# Side-chain swaps in a minibinder against a DUF3576 domain-containing protein

The starting design is an 85-residue, three-helix minibinder. Its target is a DUF3576 domain-containing protein, possibly represented here by a single domain.

Target sequence: MRLRLAAAAAVAIILSGCTTTEEANTVIQSRWVGQPVEVFFTQYGPPVSEFPMASGNVLYTWRGGDKTRYIAPTYSTPTPAQTTTRTETKETKPGVTVTRTTTTGIYQPQPQMISPPRYEELFCELQITADPSQRIVAIRASNDTDGEGLSFSRCAEVLNAHPQR

Starting binder: SMADEFFKEALALMRFLVKELLPDPKLAKEAERELKGILDKLYEELAKRMKKAKSSSEKKKEFQKAVLKVLDAIVEVIIEKMKQQ

Folding the sequences together gives this model.
């Protein structure tokens, strides 16, 4: 009982730092809606594109946090061969012993690849709508990858957009 | 990926607990073999479910479920072997 309770507590602590895109969007919207869009671009860099709309609003696309992550292949661990280790100790003369160790066994097949090597592209892409006064009226992650480590949102990492507990 | 890193840590935790709680080397080897089989299965299930998930929130839910299953399996097998000592 206590071991399972301790394990559950450890899981809760580990998982509390795993921010999703949906959670990041809530934080980003709460932080940025109403602010001058120039403040965002000064802090995080310029947009990659802009699209003026008939309303006078401008839709900016912003992208950042680009990173290529290499995921190494994984292999099965071969079971040690069915080996027999035989240790013989014989007294060849009074007070003199000889120890002999012999290992025999059946060779196992080589490790098999469980997961292939691959590359993962990490990035955060936002759609930012500014009104004619250049204030943010809408902001959301339009394309968000998993982050580094134990994170489900690259946007959360790049923008430090983690919900408070 | 998230699954890869978690299962690496889960295997390390499993090996640590087996070494600390199962002094009988025969039971330790047995527990390790059993748990490795269970963890490999759980990894494959999680990888499939995360590929099918359509949102970051669904990925997190499936990951949370898998984490609980992994820890429960480790605890259950180790406790079972401790009773045999």
């Amino acid at each position: 009982m206590r071991l399972r309770l301790a394990a559950a507590a450890a899981v809760a602590i580990i998982l509390s730092g795993c921010t999703t895109t949906e959670e990041a969007n809530t934080v980003i919207q709460s932080r940025w809606v109403g602010q001058p869009v120039e403040v965002f671009f000064t802090q995080y860099g310029p947009p990659v594109s802009e699209f003026p709309m008939a309303s006078g609003n401008v839709l900016y696309t912003w992208r950042g946090g680009d990173k290529t992550r290499y995921i190494a292949p994984t292999y099965s661990t071969p079971t040690p061969a069915q080996t027999t280790t035989r240790t013989e100790t014989k007294e060849t003369k009074p007070g003199v012993t000889v120890t002999r160790t012999t290992t025999t066994g059946i060779y196992q097949p080589q490790p098999q690849m469980i997961s292939p090597p691959r590359y993962e592209e990490l990035f955060c892409e936002l759609q930012i709508t500014a009104d004619p006064s250049q204030r943010i009226v809408a902001i959301r992650a339009s394309n968000d990858t998993d982050g580094e480590g134990l994170s489900f949102s690259r946007c959360a990492e790049v923008l430090n957009a983690h919900p408070q507990r | 990926s998230m699954a890869d890193e978690f299962f690496k840590e889960a295997l390390a935790l499993m090996r640590f607990l087996v070494k600390e709680l199962l002094p009988d080397p025969k039971l330790a080897k047995e527990a390790e073999r059993e748990l490795k089989g269970i963890l490999d299965k759980l990894y494959e299930e999680l990888a499939k479910r995360m590929k099918k998930a359509k949102s970051s929130s669904e990925k997190k839910k499936e990951f949370q479920k898998a984490v609980l299953k992994v820890l429960d399996a480790i605890v259950e097998v180790i406790i079972e072997k401790m009773k045999q000592q």

Helix 3 makes most of the contacts. Binder F63, V67, L71 and V75 lie along a hydrophobic target helix spanning L3 to L15, while binder S56, S57, K59 and K60 meet a more polar patch around target T20 to E23 and D146. On helix 1, binder M2 rests on the target's L150 to F152 loop, and binder D4 pairs with target R118.

All structures and outcomes here are computed predictions, not measurements. Each step applies a few swaps to the running best, initially the starting design.

## Step 1

The swaps are K to L at position 36, L to V at 68 and V to M at 75. Binder K36 and L68 graze target T77 and V11 respectively, and V75 sits against target L3 and R4.

The variant is predicted to roughly match the running best, which stays. L36 settles onto target T77, but V68 has no consistent partner and M75 only brushes target L3. Small gains and losses may cancel.

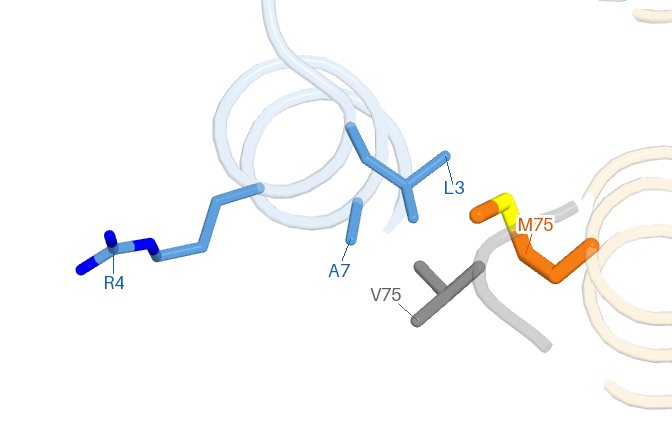
V to M at position 75, with the old side chain gray, the new one orange and target L3, R4 and A7 blue. Here and below, any dashes link polar atoms that lie close in one sampled model; some don't hold up in repeat predictions, and the text doesn't count them.

## Step 2

Next come L to F at position 21 and I to E at 79. Neither old residue touches the target consistently.

Predicted binding moves upward, and both swaps carry forward. F21 lies against target R2, L3 and A6. E79 touches target L3 and forms a salt bridge with target R4, which loses its bridge to binder D72. A broad ring and a complementary charge plausibly suit this greasy, basic end of the target helix, though their contributions cannot be separated.

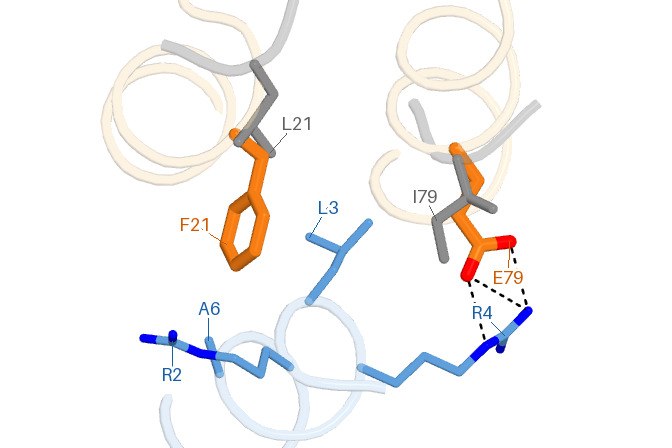
L to F at position 21 and I to E at 79, beside target R2, L3, R4 and A6.

## Step 3

This step combines S to A at position 56, K to G at 60 and F to R at 63. Binder S56 hydrogen-bonds to the backbone of target T21 and F152. K60 bonds to the backbone of target C18 and pairs with target E23. F63 nestles among target I14, L15, C18, L150 and F152.

The set is expected to weaken binding greatly and is dropped. The binder cannot be placed reliably, probably because polar anchors disappear just as a charge enters a hydrophobic pocket.

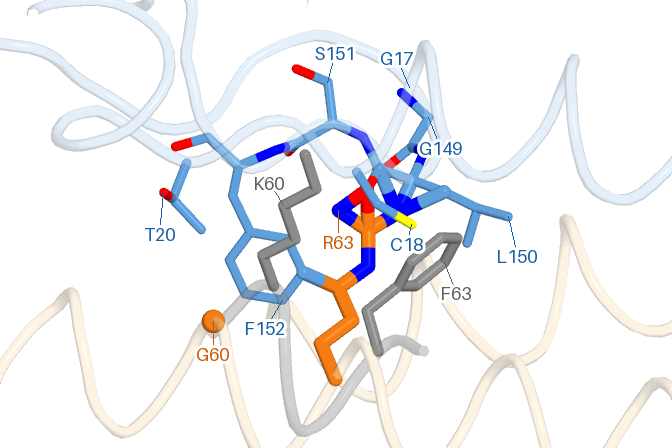
F to R at position 63 and K to G at 60, near target C18, T20, L150 and F152.

## Step 4

Here we have D to E at position 4 and F to K at 21. Binder D4 pairs with target R118, and F21 covers target R2, L3 and A6.

Modelled binding is lower, so the running best stands. E4 keeps the salt bridge, whereas K21 finds no lasting contact. The lost ring is the likelier cause, especially as lysine brings positive charge toward target R2.

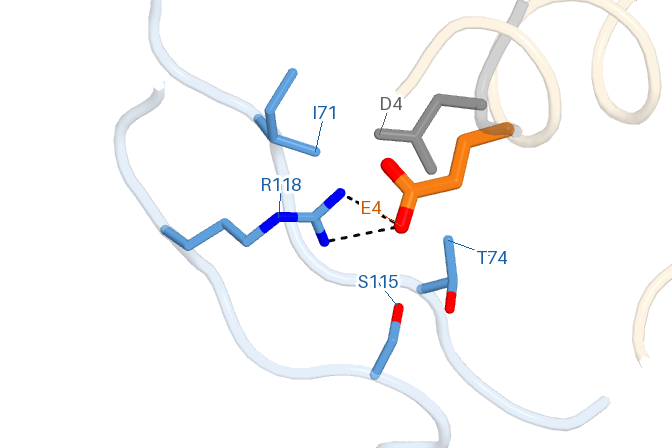
D to E at position 4, with target I71, T74, S115 and R118.

## Step 5

The swaps are S to N at position 56 and K to T at 59. Binder S56 bonds to the target backbone, while K59 pairs with target D146 and leans on target F152.

Binding is computed to be weaker, and neither swap is kept. N56 still hydrogen-bonds to target T21 but lacks serine's backbone bonds. T59 touches target F152 without bridging to D146. Either polar loss could account for the decline.

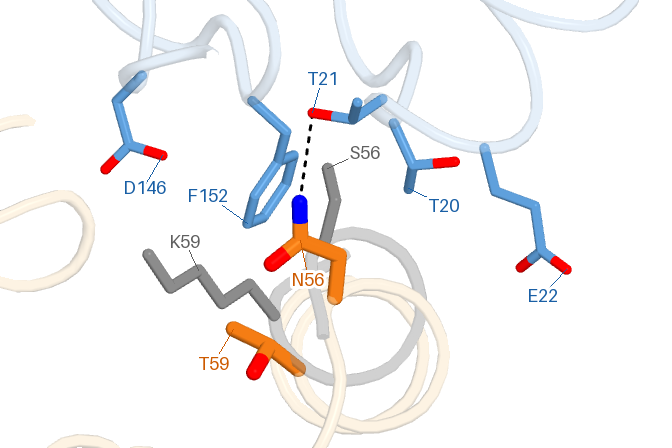
S to N at position 56 and K to T at 59, with target T20, T21, D146 and F152.

## Step 6

S to N at position 56 now comes with I to Y at 78. Binder S56 tucks against target T20 and T21, and I78 touches target L3.

This pair is predicted to underperform the running best and is set aside. No dependable binding geometry emerges, so contacts cannot explain the result, though N56 is common to this step and the last.

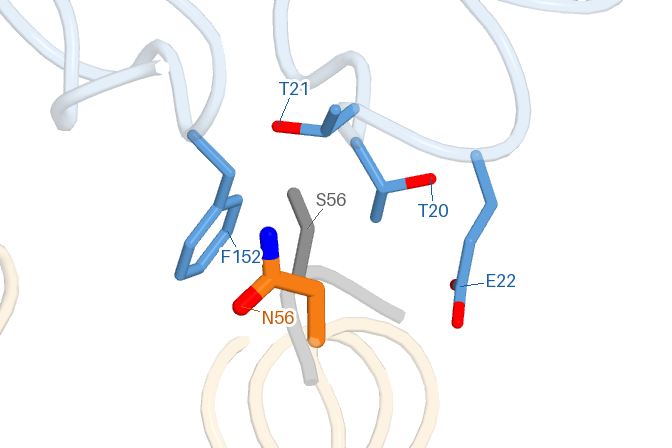
S to N at position 56, among target T20, T21, E22 and F152.

## Step 7

The same sites take S to W at position 56 and I to W at 78, replacing the serine beside target T20 and T21 and the isoleucine on target L3.

Predicted binding heads sharply downward, and the running best holds. The binder's placement is again uncertain. Tryptophan is probably too bulky where serine approaches the target backbone, although W78 may contribute.

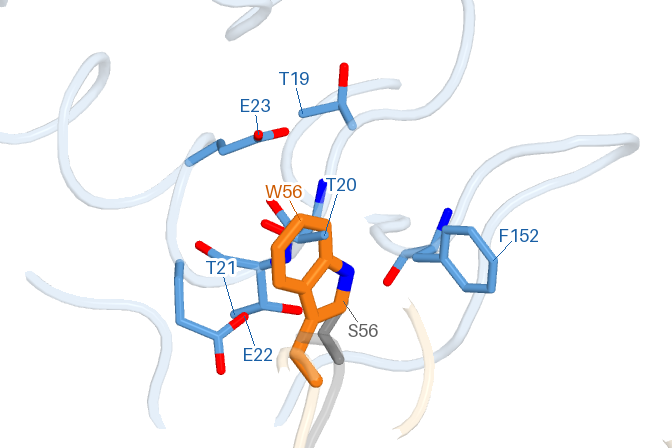
S to W at position 56, laid onto the earlier design's pose, with target T19 to E23 and F152.

## Step 8

Helix 1 receives F to Y at position 7 and E to V at 9. Binder F7 has no regular target partner, and E9 just grazes target L150.

These swaps are expected to improve binding, and both join the running best. Y7 meets target T74, while V9 touches target I14 and L150. Valine plausibly suits this nonpolar junction of helix and loop better than a carboxylate does.

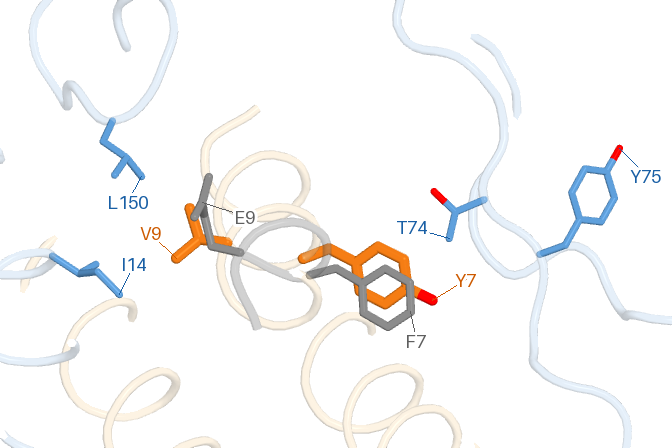
E to V at position 9 and F to Y at 7, with target I14, T74, Y75 and L150.

## Step 9

Now come M to Y at position 2 and V to Y at 9. Binder M2 lies against target D146 and L150 to F152, and V9 against target I14 and L150.

Computed binding is much lower, and the pair is discarded. Y2 gains hydrogen bonds to target D146 and the S151 backbone but leaves L150, while Y9 keeps valine's partners. Binder M50 also loses target F152. The rings may crowd this loop, though the contacts hardly explain so large a drop.

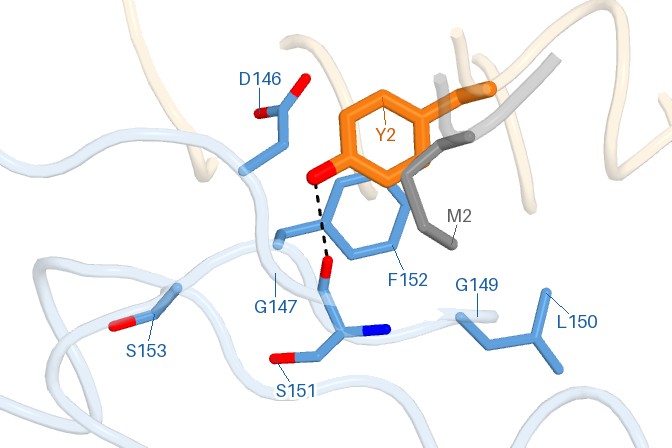
M to Y at position 2, beside target D146, L150, S151 and F152.

## Step 10

The swaps are Y to F at position 7 and D to E at 40. Binder Y7 touches target T74. D40 touches target S76 and I114 and bonds to the backbone of target T77.

Binding is computed to be essentially unaltered, so Y7 and D40 stay. F7 still reaches target T74, and E40 keeps aspartate's contacts while adding a hydrogen bond to target T77. The tyrosine hydroxyl seems dispensable, hinting that V9 mattered more in step 8.

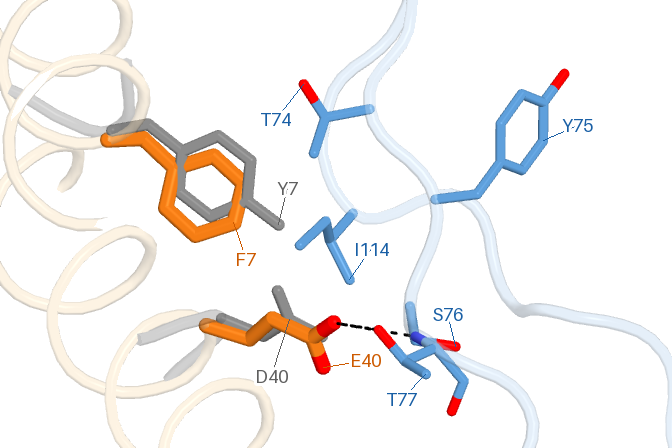
D to E at position 40 and Y to F at 7, with target T74 to T77 and I114.

## Step 11

This step pairs K to L at position 59 with V to E at 75. Binder K59 bridges to target D146 and touches target F152, while V75 rests on target L3 and R4.

The variant is predicted to fall far short of the running best and is dropped. L59 retains only target F152, and E75 only target R4, without a salt bridge. Losing both a charge pair and hydrophobic packing is the likely cost.

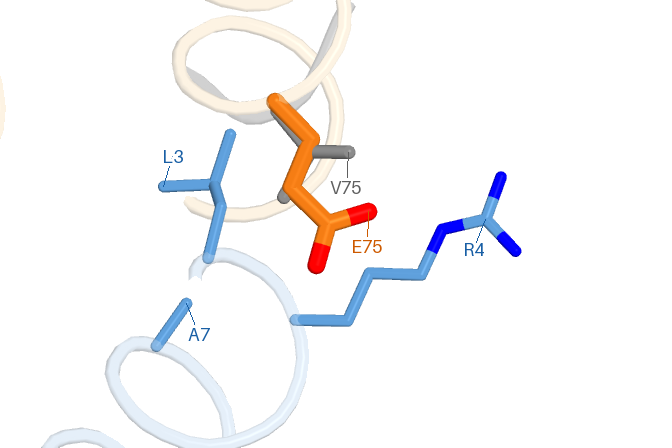
V to E at position 75, facing target L3, R4 and A7.

## Step 12

Next are S to R at position 1, K to Q at 59 and K to E at 60. The backbone of binder S1 bonds to target E120, while K59 and K60 pair with target D146 and E23 respectively.

Predicted binding turns steeply downward, and nothing carries forward. There is no trustworthy pose to inspect, but removing both lysines and placing an acid near target E23 probably spoils the charge match.

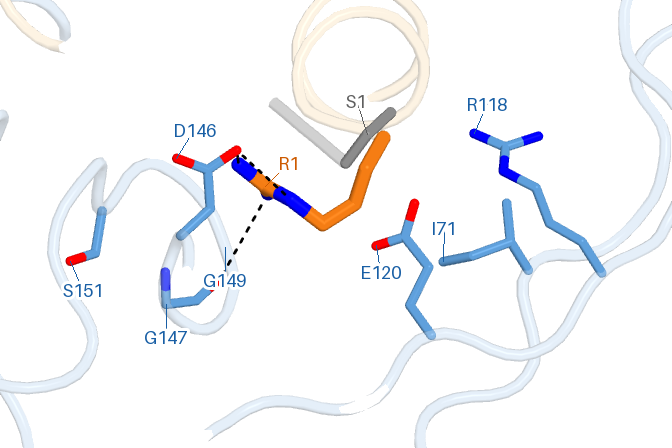
S to R at position 1, near target I71, R118, E120 and D146.

## Step 13

Helix 3 takes Q to E at position 64, L to A at 71 and V to I at 75. Binder Q64 touches target L15, L71 covers target A7 and V11, and V75 meets target L3 and R4.

The trio is expected to strengthen binding and becomes the running best. E64 stays on target L15, A71 only skims target V11, and I75 adds target A7 to valine's contacts. Binder L17 and V67 gain target A6 and I14 respectively. Trimming one side chain while enlarging its neighbour may seat the helices better, but no swap is isolated.

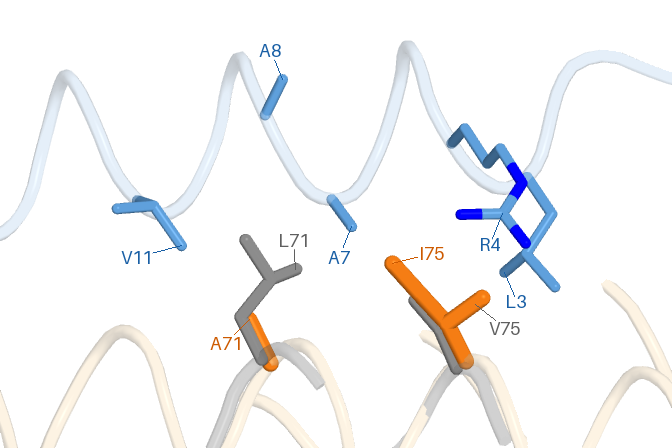
V to I at position 75 and L to A at 71, along target L3, R4, A7 and V11.

## Step 14

The swaps are M to Y at position 2, L to E at 17 and E to V at 44. Binder M2 touches target D146, L150 and F152, L17 covers target A6 and A7, and E44 meets target I114.

Modelled binding is far lower, so the set is dropped. Y2 stays on the loop but leaves target D146, E17 merely brushes the target helix, and V44 keeps target I114. A charge facing the alanines is a plausible culprit, as is Y2, shared with step 9.

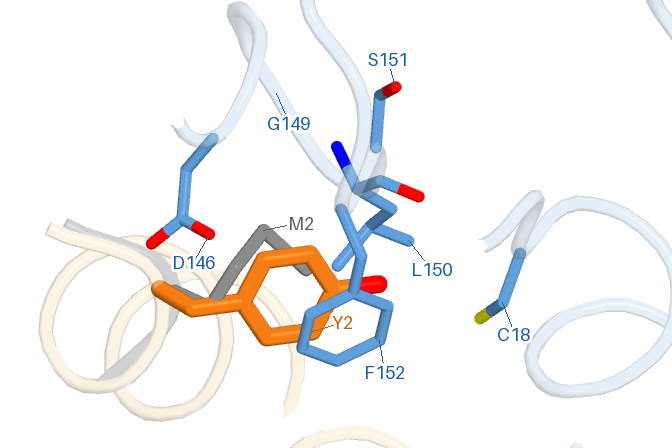
M to Y at position 2, with target C18, D146 and G149 to F152.

## Step 15

Here we have S to W at position 1 and I to W at 75. Binder S1 bonds through its backbone to target E120, and I75 fits against target L3, R4 and A7.

Much weaker binding is computed, leaving the running best in place. The binder has no well-defined placement. An indole at 75 may wedge the helices apart, though W1 could also interfere.

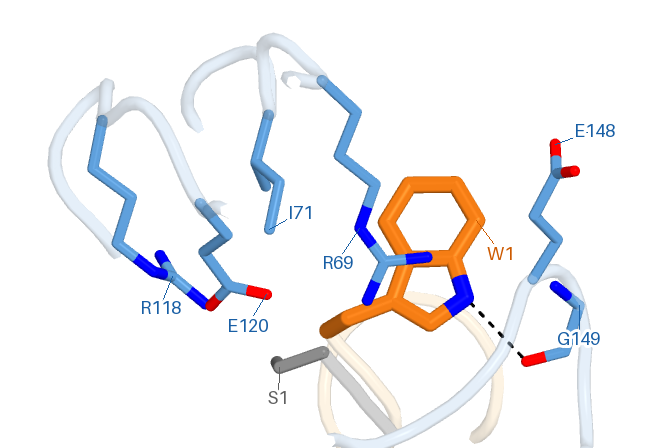
S to W at position 1, near target R69, I71, R118 and E120.

## Step 16

This step combines L to I at position 13 with Y to K at 43. Binder L13 lightly touches target A10 and I14. Y43 lies across target T74, I114 and S115, hydrogen-bonding to the last.

The pair is predicted to trail the running best and is not kept. I13 rests on target A10. K43 hydrogen-bonds to target T74 and S115, but the ring's packing is gone, and binder Y7 and D40 lose contacts too. The tyrosine may support this whole patch.

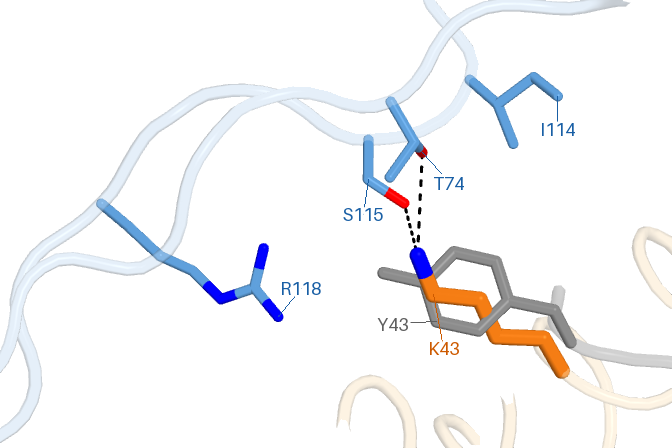
Y to K at position 43, with target T74, I114, S115 and R118.

## Step 17

The swaps are D to N at position 4 and F to R at 63. Binder D4 pairs with target R118 but sits near the like-charged target E120. F63 fills the pocket between the target's hydrophobic helix and its L150 to F152 loop.

Predicted binding moves far downward, and both swaps are discarded. N4 touches target I71 and has no salt bridge. R63 keeps target C18 and F152 but loses I14, L15 and L150. As in step 3, arginine seems poorly suited to this pocket, though the missing bridge may share the blame.

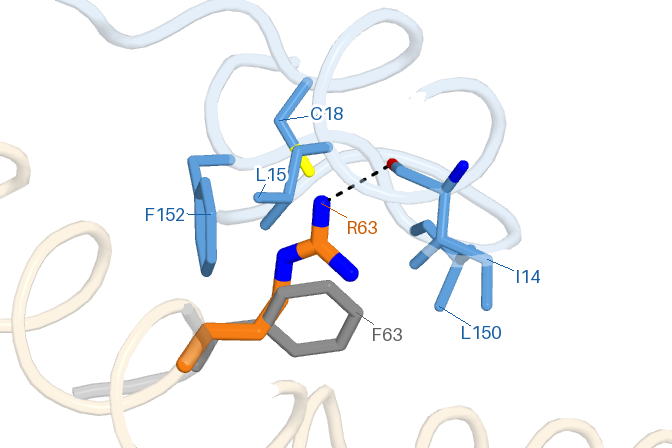
F to R at position 63, among target I14, L15, C18, L150 and F152.

## The overall best design

The best design comes from step 13 and is predicted to bind far better than the start, with a confidently modelled interface. It carries F to Y at position 7, E to V at 9, L to F at 21, Q to E at 64, L to A at 71, V to I at 75 and I to E at 79.

Final binder: SMADEFYKVALALMRFLVKEFLPDPKLAKEAERELKGILDKLYEELAKRMKKAKSSSEKKKEFEKAVLKVADAIIEVIEEKMKQQ

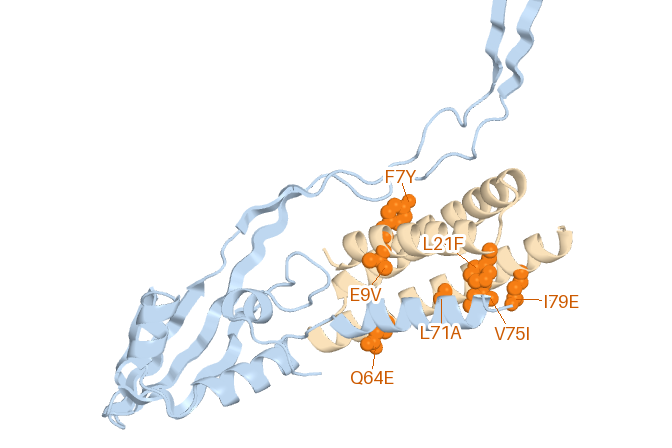
The final complex, with the target pale blue, the binder pale orange and side chains that differ from the start as orange spheres.

## What this target wants from a binder

Since the swaps come in groups, preferences at single positions are inferences. Along the target's hydrophobic helix, the predictions favor nonpolar binder residues of fitting size: phenylalanine at 21 and 63, valine at 9, leucine at 17, and isoleucine at 75 alongside alanine at 71. On the neighbouring loops, they favor flexible methionine at binder position 2 and a tyrosine ring at 43.

Around that packing, they favor a small hydrogen-bonding serine at binder position 56, lysines at 59 and 60 facing target D146 and E23, and acids at 4 and 79 facing target R118 and R4. They disfavor removing those lysines, putting charge at binder positions 17, 21, 43, 63 or 75, and introducing bulky aromatics at 2, 56 or 75.